The binder covers a mostly helical surface of a bacteriocin immunity protein from Desulfurococcus, where aromatic and aliphatic side chains lie among charged and polar ones. It is an 87-residue minibinder that meets this surface with its first and third helices.

Target sequence: MSNILKMKQEIVRLIDESSEQAYKIAFYSNPDVSRILERLIAEWERNNQKGIPLDYATEEEVEVMYNIAVKISKTPPQALMSTYLSGIMPSSSGEKKKR

Starting binder sequence: SADNAQLFYFLVYARAKRLSGKDPKRKAREFIRYAVRQAKRFFGEPDDEDARQNAVDFIAHLAALFFGGNEKEREALKAQVREEAAQ

Co-folded model of the target and the binder:
């Protein structure tokens, strides 16, 4: 059974509540997520900031973001860092895995 | 709460992206003040300490990411975030 509310809760658990900042950066910088979030924030603003932006997501948008969140959560953080953190944040003492 | 976390991370990331670009030193100060204020606003209760520390760590990484250049500048920005949060 598809549970959109459960998918929203999992996005928050896997990304926003993670202590792994690479997951958050990978998620929010993803082109599909970024495009969806810009639409959601605009809609939330138009509705006088009622609720949260994720409340305005269509079922399809939630599924897209959920699938991306799950894929990120199963990726080793160093693989995510080699893609963009390495290019933007190439090295922090003791924080990068190997590069 | 889950709503507070989701709202915090959405708003703070969007602000960093909007402020990024020209004049990174001034924009970094503006971002750090805003984001730390949001962390205290959304995670201000005593039992929010772990969530607030996670938020501060994210702000530090974002500041370094969007406004830092070399490694020294990025580490200085992270330190600046932590000092702002400690006030």
């Amino acid at each position: 059974m598809s549970n959109i509310l459960k998918m929203k809760q999992e996005i928050v658990r896997l990304i926003d509540e993670s202590s792994e900042q690479a997951y958050k950066i990978a998620f929010y910088s993803n082109p599909d997520v970024s495009r969806i979030l810009e639409r959601l924030i605009a809609e939330w603003e138009r509705n006088n900031q009622k609720g949260i932006p994720l409340d305005y997501a269509t079922e399809e948008e939630v599924e897209v973001m959920y699938n991306i969140a799950v894929k990120i959560s199963k990726t080793p953080p160093q693989a995510l860092m080699s893609t963009y953190l390495s290019g933007i944040m190439p090295s922090s003492s003791g924080e990068k895995k190997k590069r | 709460s889950a709503d507070n976390a989701q709202l915090f991370y959405f708003l703070v990331y969007a602000r960093a992206k909007r402020l990024s670009g020209k004049d990174p030193k001034r924009k970094a100060r503006e971002f750090i003040r805003y984001a730390v204020r949001q962390a205290k606003r959304f995670f201000g209760e005593p039992d929010d300490e772990d969530a607030r520390q996670n938020a501060v760590d994210f702000i530090a990484h974002l500041a370094a990411l969007f406004f830092g250049g070399n490694e020294k500048e990025r580490e200085a920005l992270k330190a600046q975030v932590r000092e702002e949060a400690a006030q």

None of these binders has been made or assayed, so all structures and effects on binding are predictions.

## Mutant 1: Y9L

Binder Y9, on helix 1, lies against target D16, K24 and Y28. Changing it to leucine is computed to be strongly unfavorable. The mutant cannot be placed reliably on the target, so there are no new contacts to inspect. Leucine lacks both the ring and the hydroxyl, and may be a poor partner for this partly charged patch.

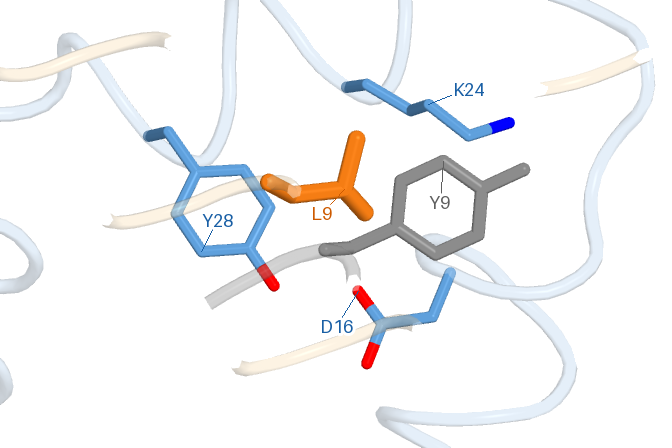
Y9L beside target D16, K24 and Y28, with the old side chain in gray, the new one in orange and target residues in blue. Each close-up shows one of several predicted models, with close polar atoms joined by dashes; only those that persist from model to model count as bonds in the text.

## Mutant 2: Q6W, H61F and K78M

Binder Q6 touches target V12 and L54, binder H61 touches target Q21, and binder K78, on helix 4, has no lasting contact. Together, the three changes are computed to be unfavorable.

W6 reaches target L37, L54 and M65, and F61 spreads over target Q21, A22, I25 and M81. Meanwhile, binder D57 loses its hydrogen bond and packing with target Q21. Added hydrophobic contact does not guarantee improvement, though no single change can be blamed here.

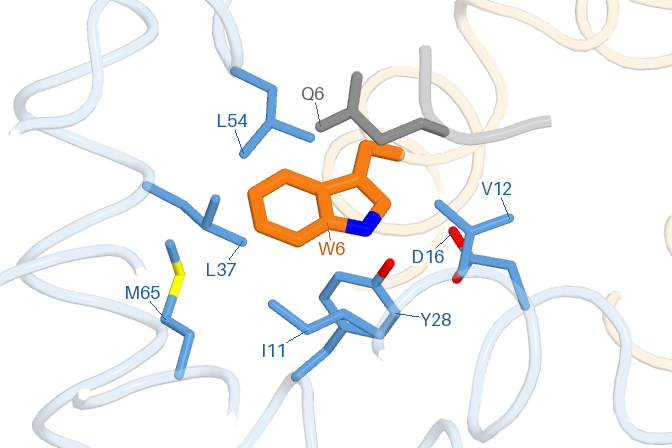
Q6W among target residues including V12, L37, L54 and M65.

## Mutant 3: Y9Q

Glutamine replaces the binder tyrosine that rests on target D16, K24 and Y28. The computed effect is unfavorable. Q9 hydrogen-bonds to target D16 and K24 and still touches Y28, but these bonds apparently do not make up for the lost ring.

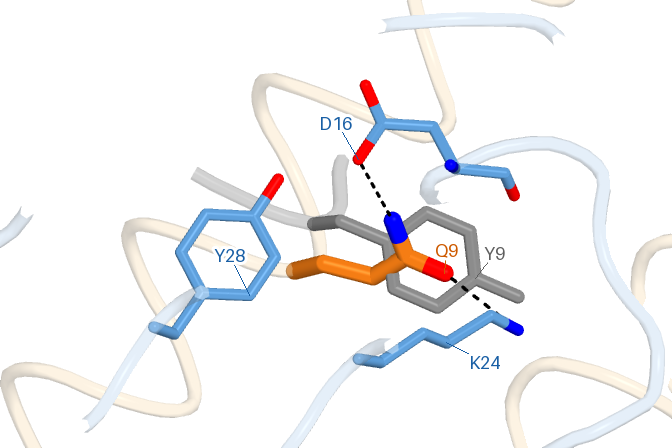
Y9Q with target D16, K24 and Y28.

## Mutant 4: F58E

On helix 3, binder F58 sits against target Q21 and K24. Glutamate here is computed to be highly unfavorable, and no dependable binding arrangement emerges. A salt bridge to the lysine might look attractive, but the ring probably supplies nonpolar packing that a carboxylate cannot.

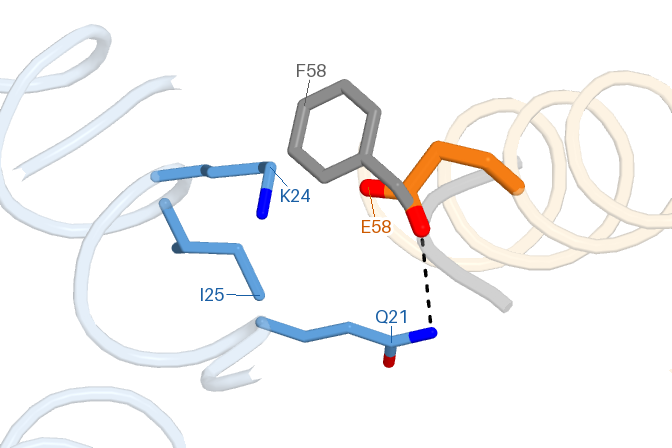
F58E with target Q21, K24 and I25.

## Mutant 5: L65K

Binder L65, which contacts target I25 and I88, becomes lysine. The change is computed to be neutral, so the starting sequence remains the best design so far. K65 keeps only the contact with target I25. Its methylene groups may stand in for part of the leucine while its charge stays in water.

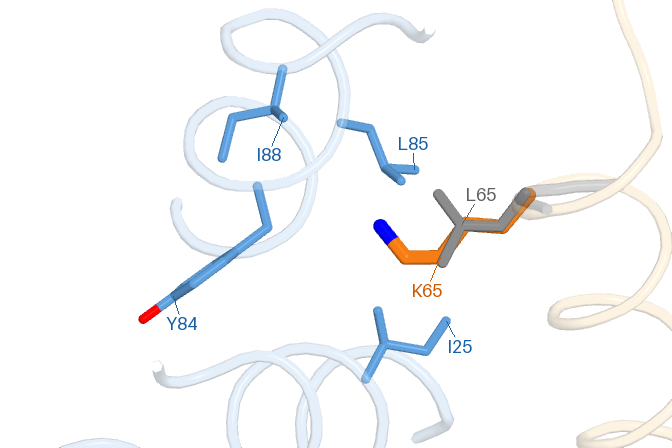
L65K near target I25, Y84, L85 and I88.

## Mutant 6: R41L, N54Q and H61E

Binder R41, on helix 2, has no persistent target contact. Binder N54 hydrogen-bonds to target Q21 and the backbone of target S18, and binder H61 leans on the same Q21. The combination is computed to be favorable, and all three changes carry forward in the best design so far.

The binder shifts on the target. Q54 touches target S19 and retains the bond to Q21, against which E61 also rests. Binder F58 and L62 gain contact with target I25, and binder F10 with target S34, while binder D57 loses its hydrogen bond. The new seating may explain the gain, but credit cannot be divided among the changes.

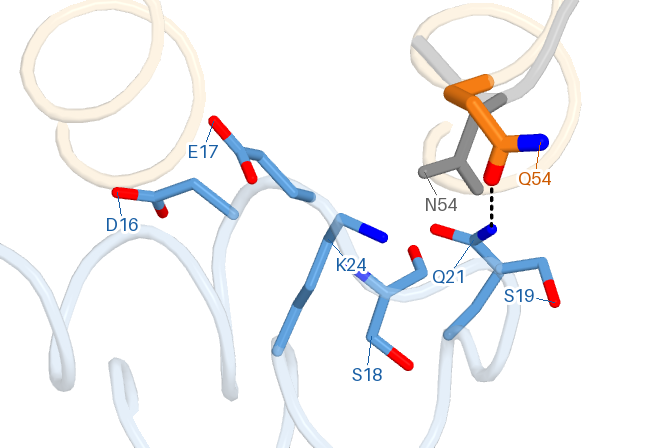
N54Q among target residues including S18, S19 and Q21.

## Mutant 7: P24H

Histidine replaces binder P24, a helix 2 residue with no regular partner on the target. The computed result is essentially unchanged, and proline stays. H24 finds no partner either, which probably explains the indifference.

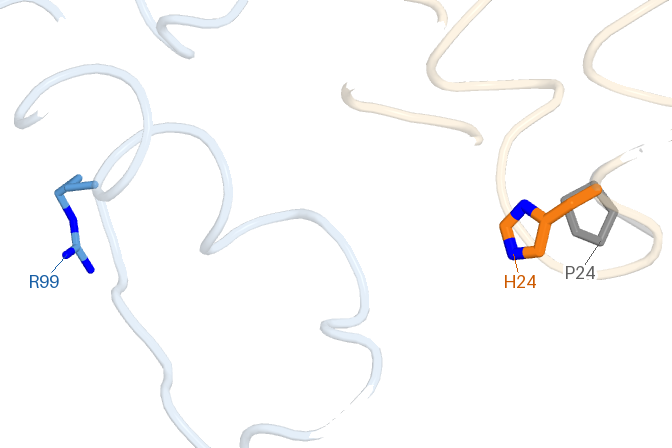
P24H with target R99.

## Mutant 8: Y9W

A larger aromatic side chain replaces binder Y9 against target D16, K24 and Y28. This is computed to be very unfavorable. W9 keeps target K24 and Y28 but loses D16, and binder Q54 loses its contacts with target S19 and Q21. The bulky indole may disturb the fit as far away as helix 3.

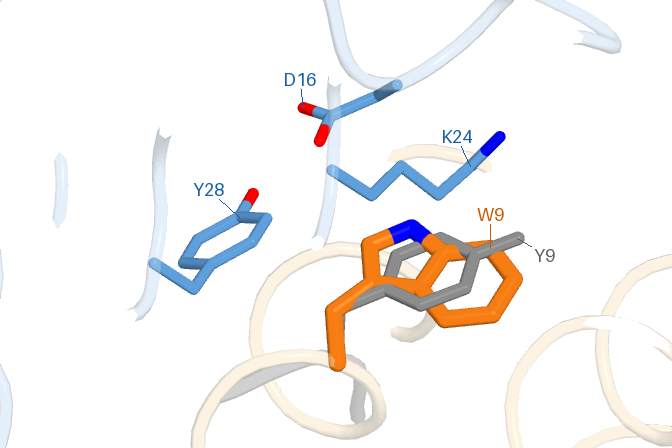
Y9W with target D16, K24 and Y28.

## Mutant 9: Y9N

Binder Y9, still on target D16, K24 and Y28, now becomes a small amide. The substitution is computed to be about neutral, and tyrosine is retained.

N9 hydrogen-bonds to target D16 and touches K24 and Y28. A well-placed polar group may compensate for the ring, which would fit the poor showing of the largely nonpolar leucine and tryptophan. Glutamine also bonds to target D16 yet fares worse, perhaps because of its length or because it sits in a different parent design.

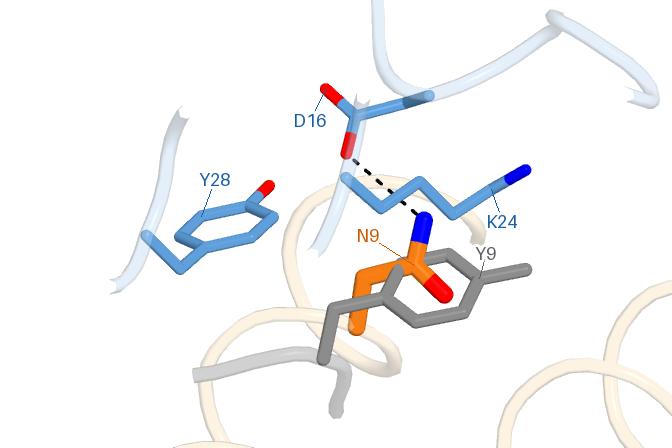
Y9N with target D16, K24 and Y28.

## Mutant 10: L7V

In the best design so far, binder L7 on helix 1 contacts target I41 and W44. Shortening it to valine is computed to be favorable, and the change is kept. V7 lies against target W44 and P53, and binder Q6 gains contact with target L54. A compact hydrophobic side chain may let this end of the helix settle more snugly.

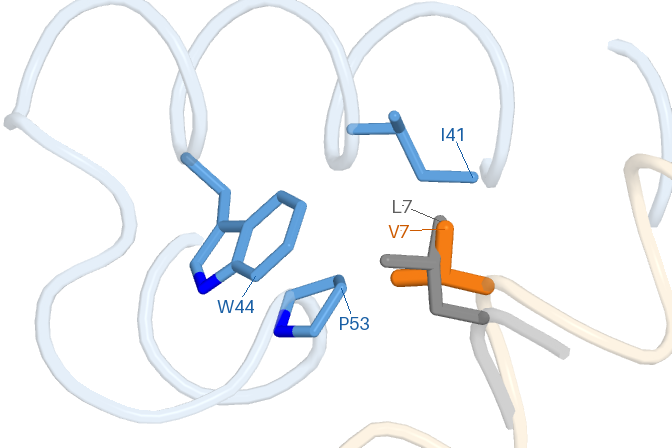
L7V beside target I41, W44 and P53.

## Mutant 11: L65V

The same shortening is applied to binder L65, which now rests on target Y84 and L85. It is computed to make little difference, and leucine stays. V65 only grazes target I25, M81, I88 and M89. Together with the lysine result, this suggests that close packing here contributes little.

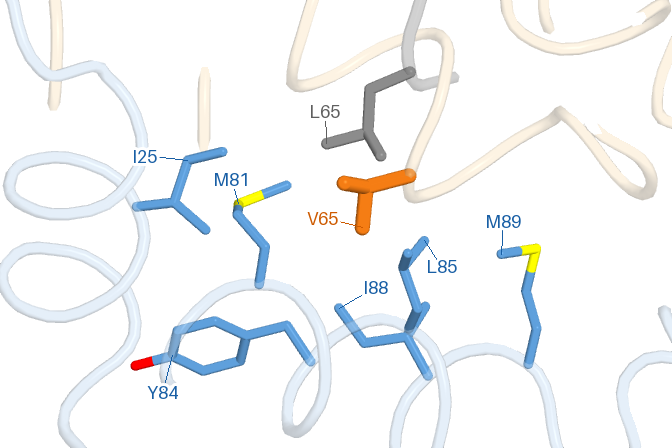
L65V near target I25, M81, Y84, L85, I88 and M89.

## Mutant 12: Q6E

Binder Q6 now hydrogen-bonds to target D16 and touches target L54. Its conversion to glutamate is computed to be unfavorable. E6 keeps the leucine contact but brings a negative charge close to target D16. Since the shape hardly changes, repulsion is the likely cost.

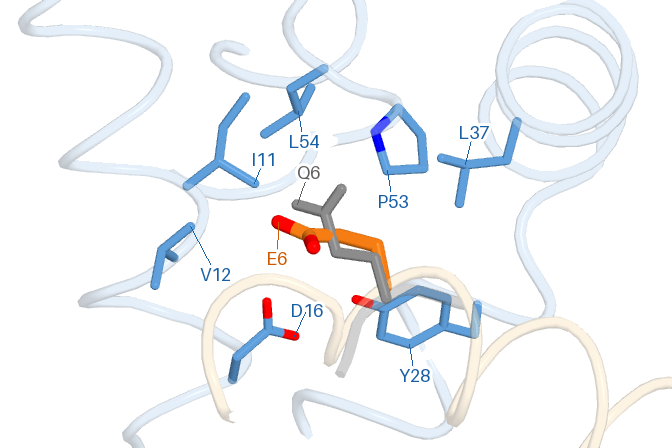
Q6E among target residues including D16 and L54.

## Mutant 13: V7Q

Glutamine takes the place of binder V7, which sits on target W44 and P53. The computed effect is sharply unfavorable. Q7 still touches target W44 and forms a hydrogen bond to target E45, but the proline contact is gone. The site seems to prefer a short nonpolar group to a longer polar one, even when the latter finds a bonding partner.

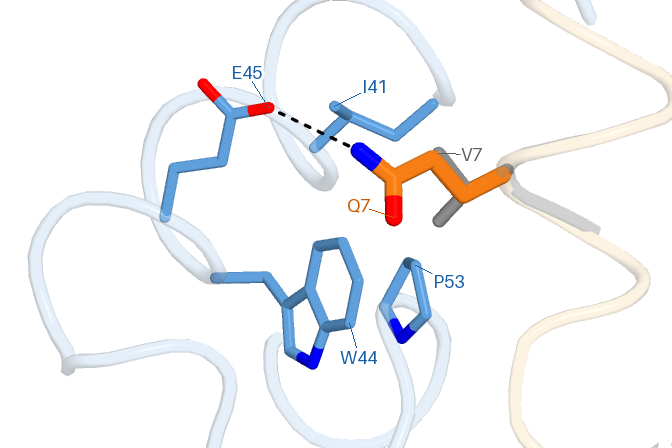
V7Q beside target I41, W44, E45 and P53.

## Mutant 14: F58M

Binder F58, now lying on target K24 and I25, becomes methionine. This is computed to be strongly unfavorable. M58 touches the same residues, so the contacts alone do not explain the loss. Since glutamate also fares badly, the rigid, flat ring may matter beyond its hydrophobicity.

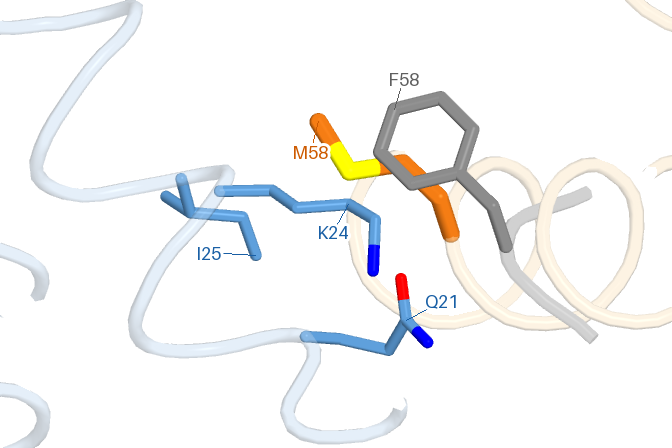
F58M with target Q21, K24 and I25.

## Mutant 15: Q6M

Methionine replaces binder Q6, with its hydrogen bond to target D16 and its contact with target L54. The change is computed to be favorable and joins the best design so far.

M6 gives up the hydrogen bond and nestles against target Y28, L37 and L54, while binder F10 regains target Y28. A flexible nonpolar chain probably suits this hydrophobic patch and avoids the repulsion that glutamate meets. Tryptophan may be too large, but its accompanying changes leave that open.

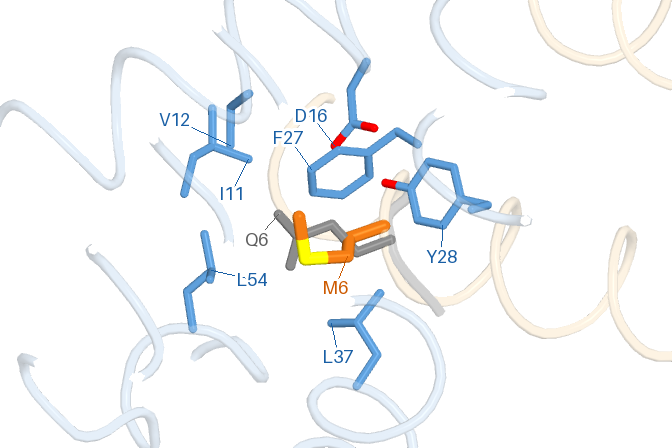
Q6M among target residues including D16, Y28, L37 and L54.

## Mutant 16: A2K

Binder A2, which only brushes target E17, becomes lysine. The computed outcome is neutral, and alanine stays. Despite the nearby opposite charge, K2 forms no stable contact, perhaps because a long side chain so near the terminus remains mobile in water.

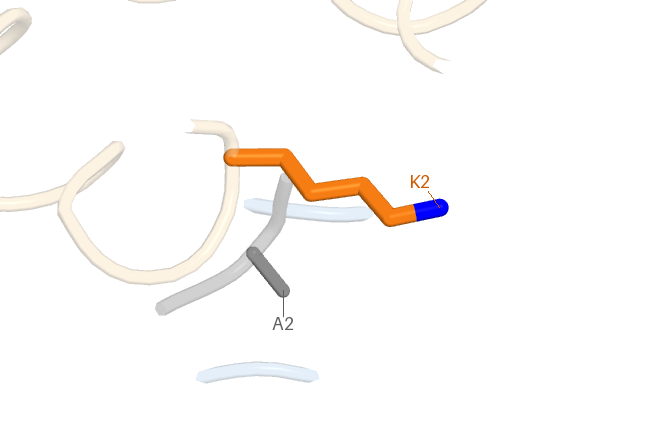
A2K with the old binder laid onto the new pose and no target residue close enough to be drawn.

## Mutant 17: E61K

Lysine reverses the charge of binder E61, which rests on target Q21. This is computed to have no clear effect, and glutamate is kept. K61 extends across target Q21, A22, I25 and M81, so neither the wider contact nor the sign of the charge appears decisive here.

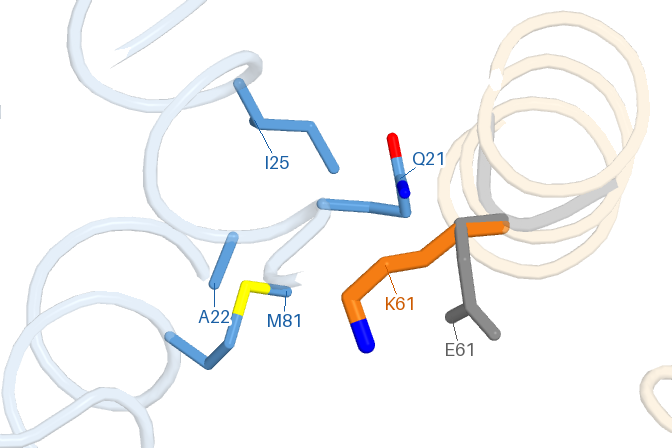
E61K beside target Q21, A22, I25 and M81.

## What the target wants from a binder

The best design overall is mutant 15, which carries Q6M, L7V, R41L, N54Q and H61E. It is computed to be far more favorable than the start, and its interface is predicted with confidence.

Final binder sequence: SADNAMVFYFLVYARAKRLSGKDPKRKAREFIRYAVRQAKLFFGEPDDEDARQQAVDFIAELAALFFGGNEKEREALKAQVREEAAQ

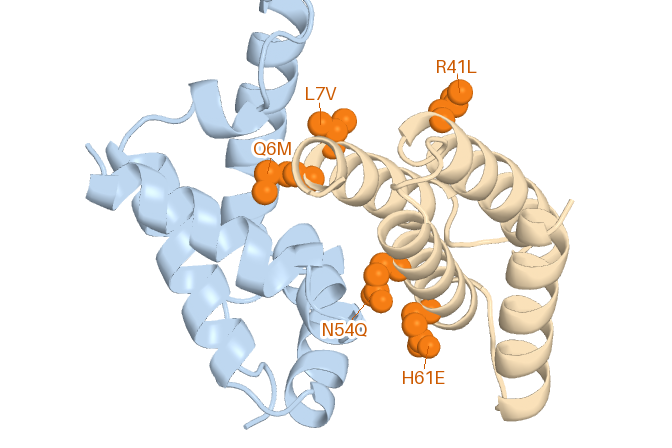
The whole final complex, with the target in pale blue, the binder in pale orange and the side chains that differ from the start as orange spheres.

On binder helix 1, the predictions favor a flexible nonpolar side chain at position 6, against target Y28, L37 and L54, and a compact one at position 7, against target W44 and P53. Position 9 faces target D16, K24 and Y28 and does best with tyrosine or asparagine. Binder F10 and Y13 also lie on target Y28, although no mutant tests them.

On binder helix 3, the predictions favor phenylalanine at position 58, over target K24 and I25. Binder Q54 supplies a hydrogen bond to target Q21, but its benefit is seen only in combination. Positions 61 and 65 tolerate some variety, as do the peripheral positions 2 and 24.

The choices predicted to weaken binding are a negative charge at binder position 6, glutamine at 7, leucine, tryptophan or glutamine at 9, and loss of the ring at 58. Across this surface, the predictions favor side chains whose size and polarity match their site over those that simply add contacts or hydrogen bonds.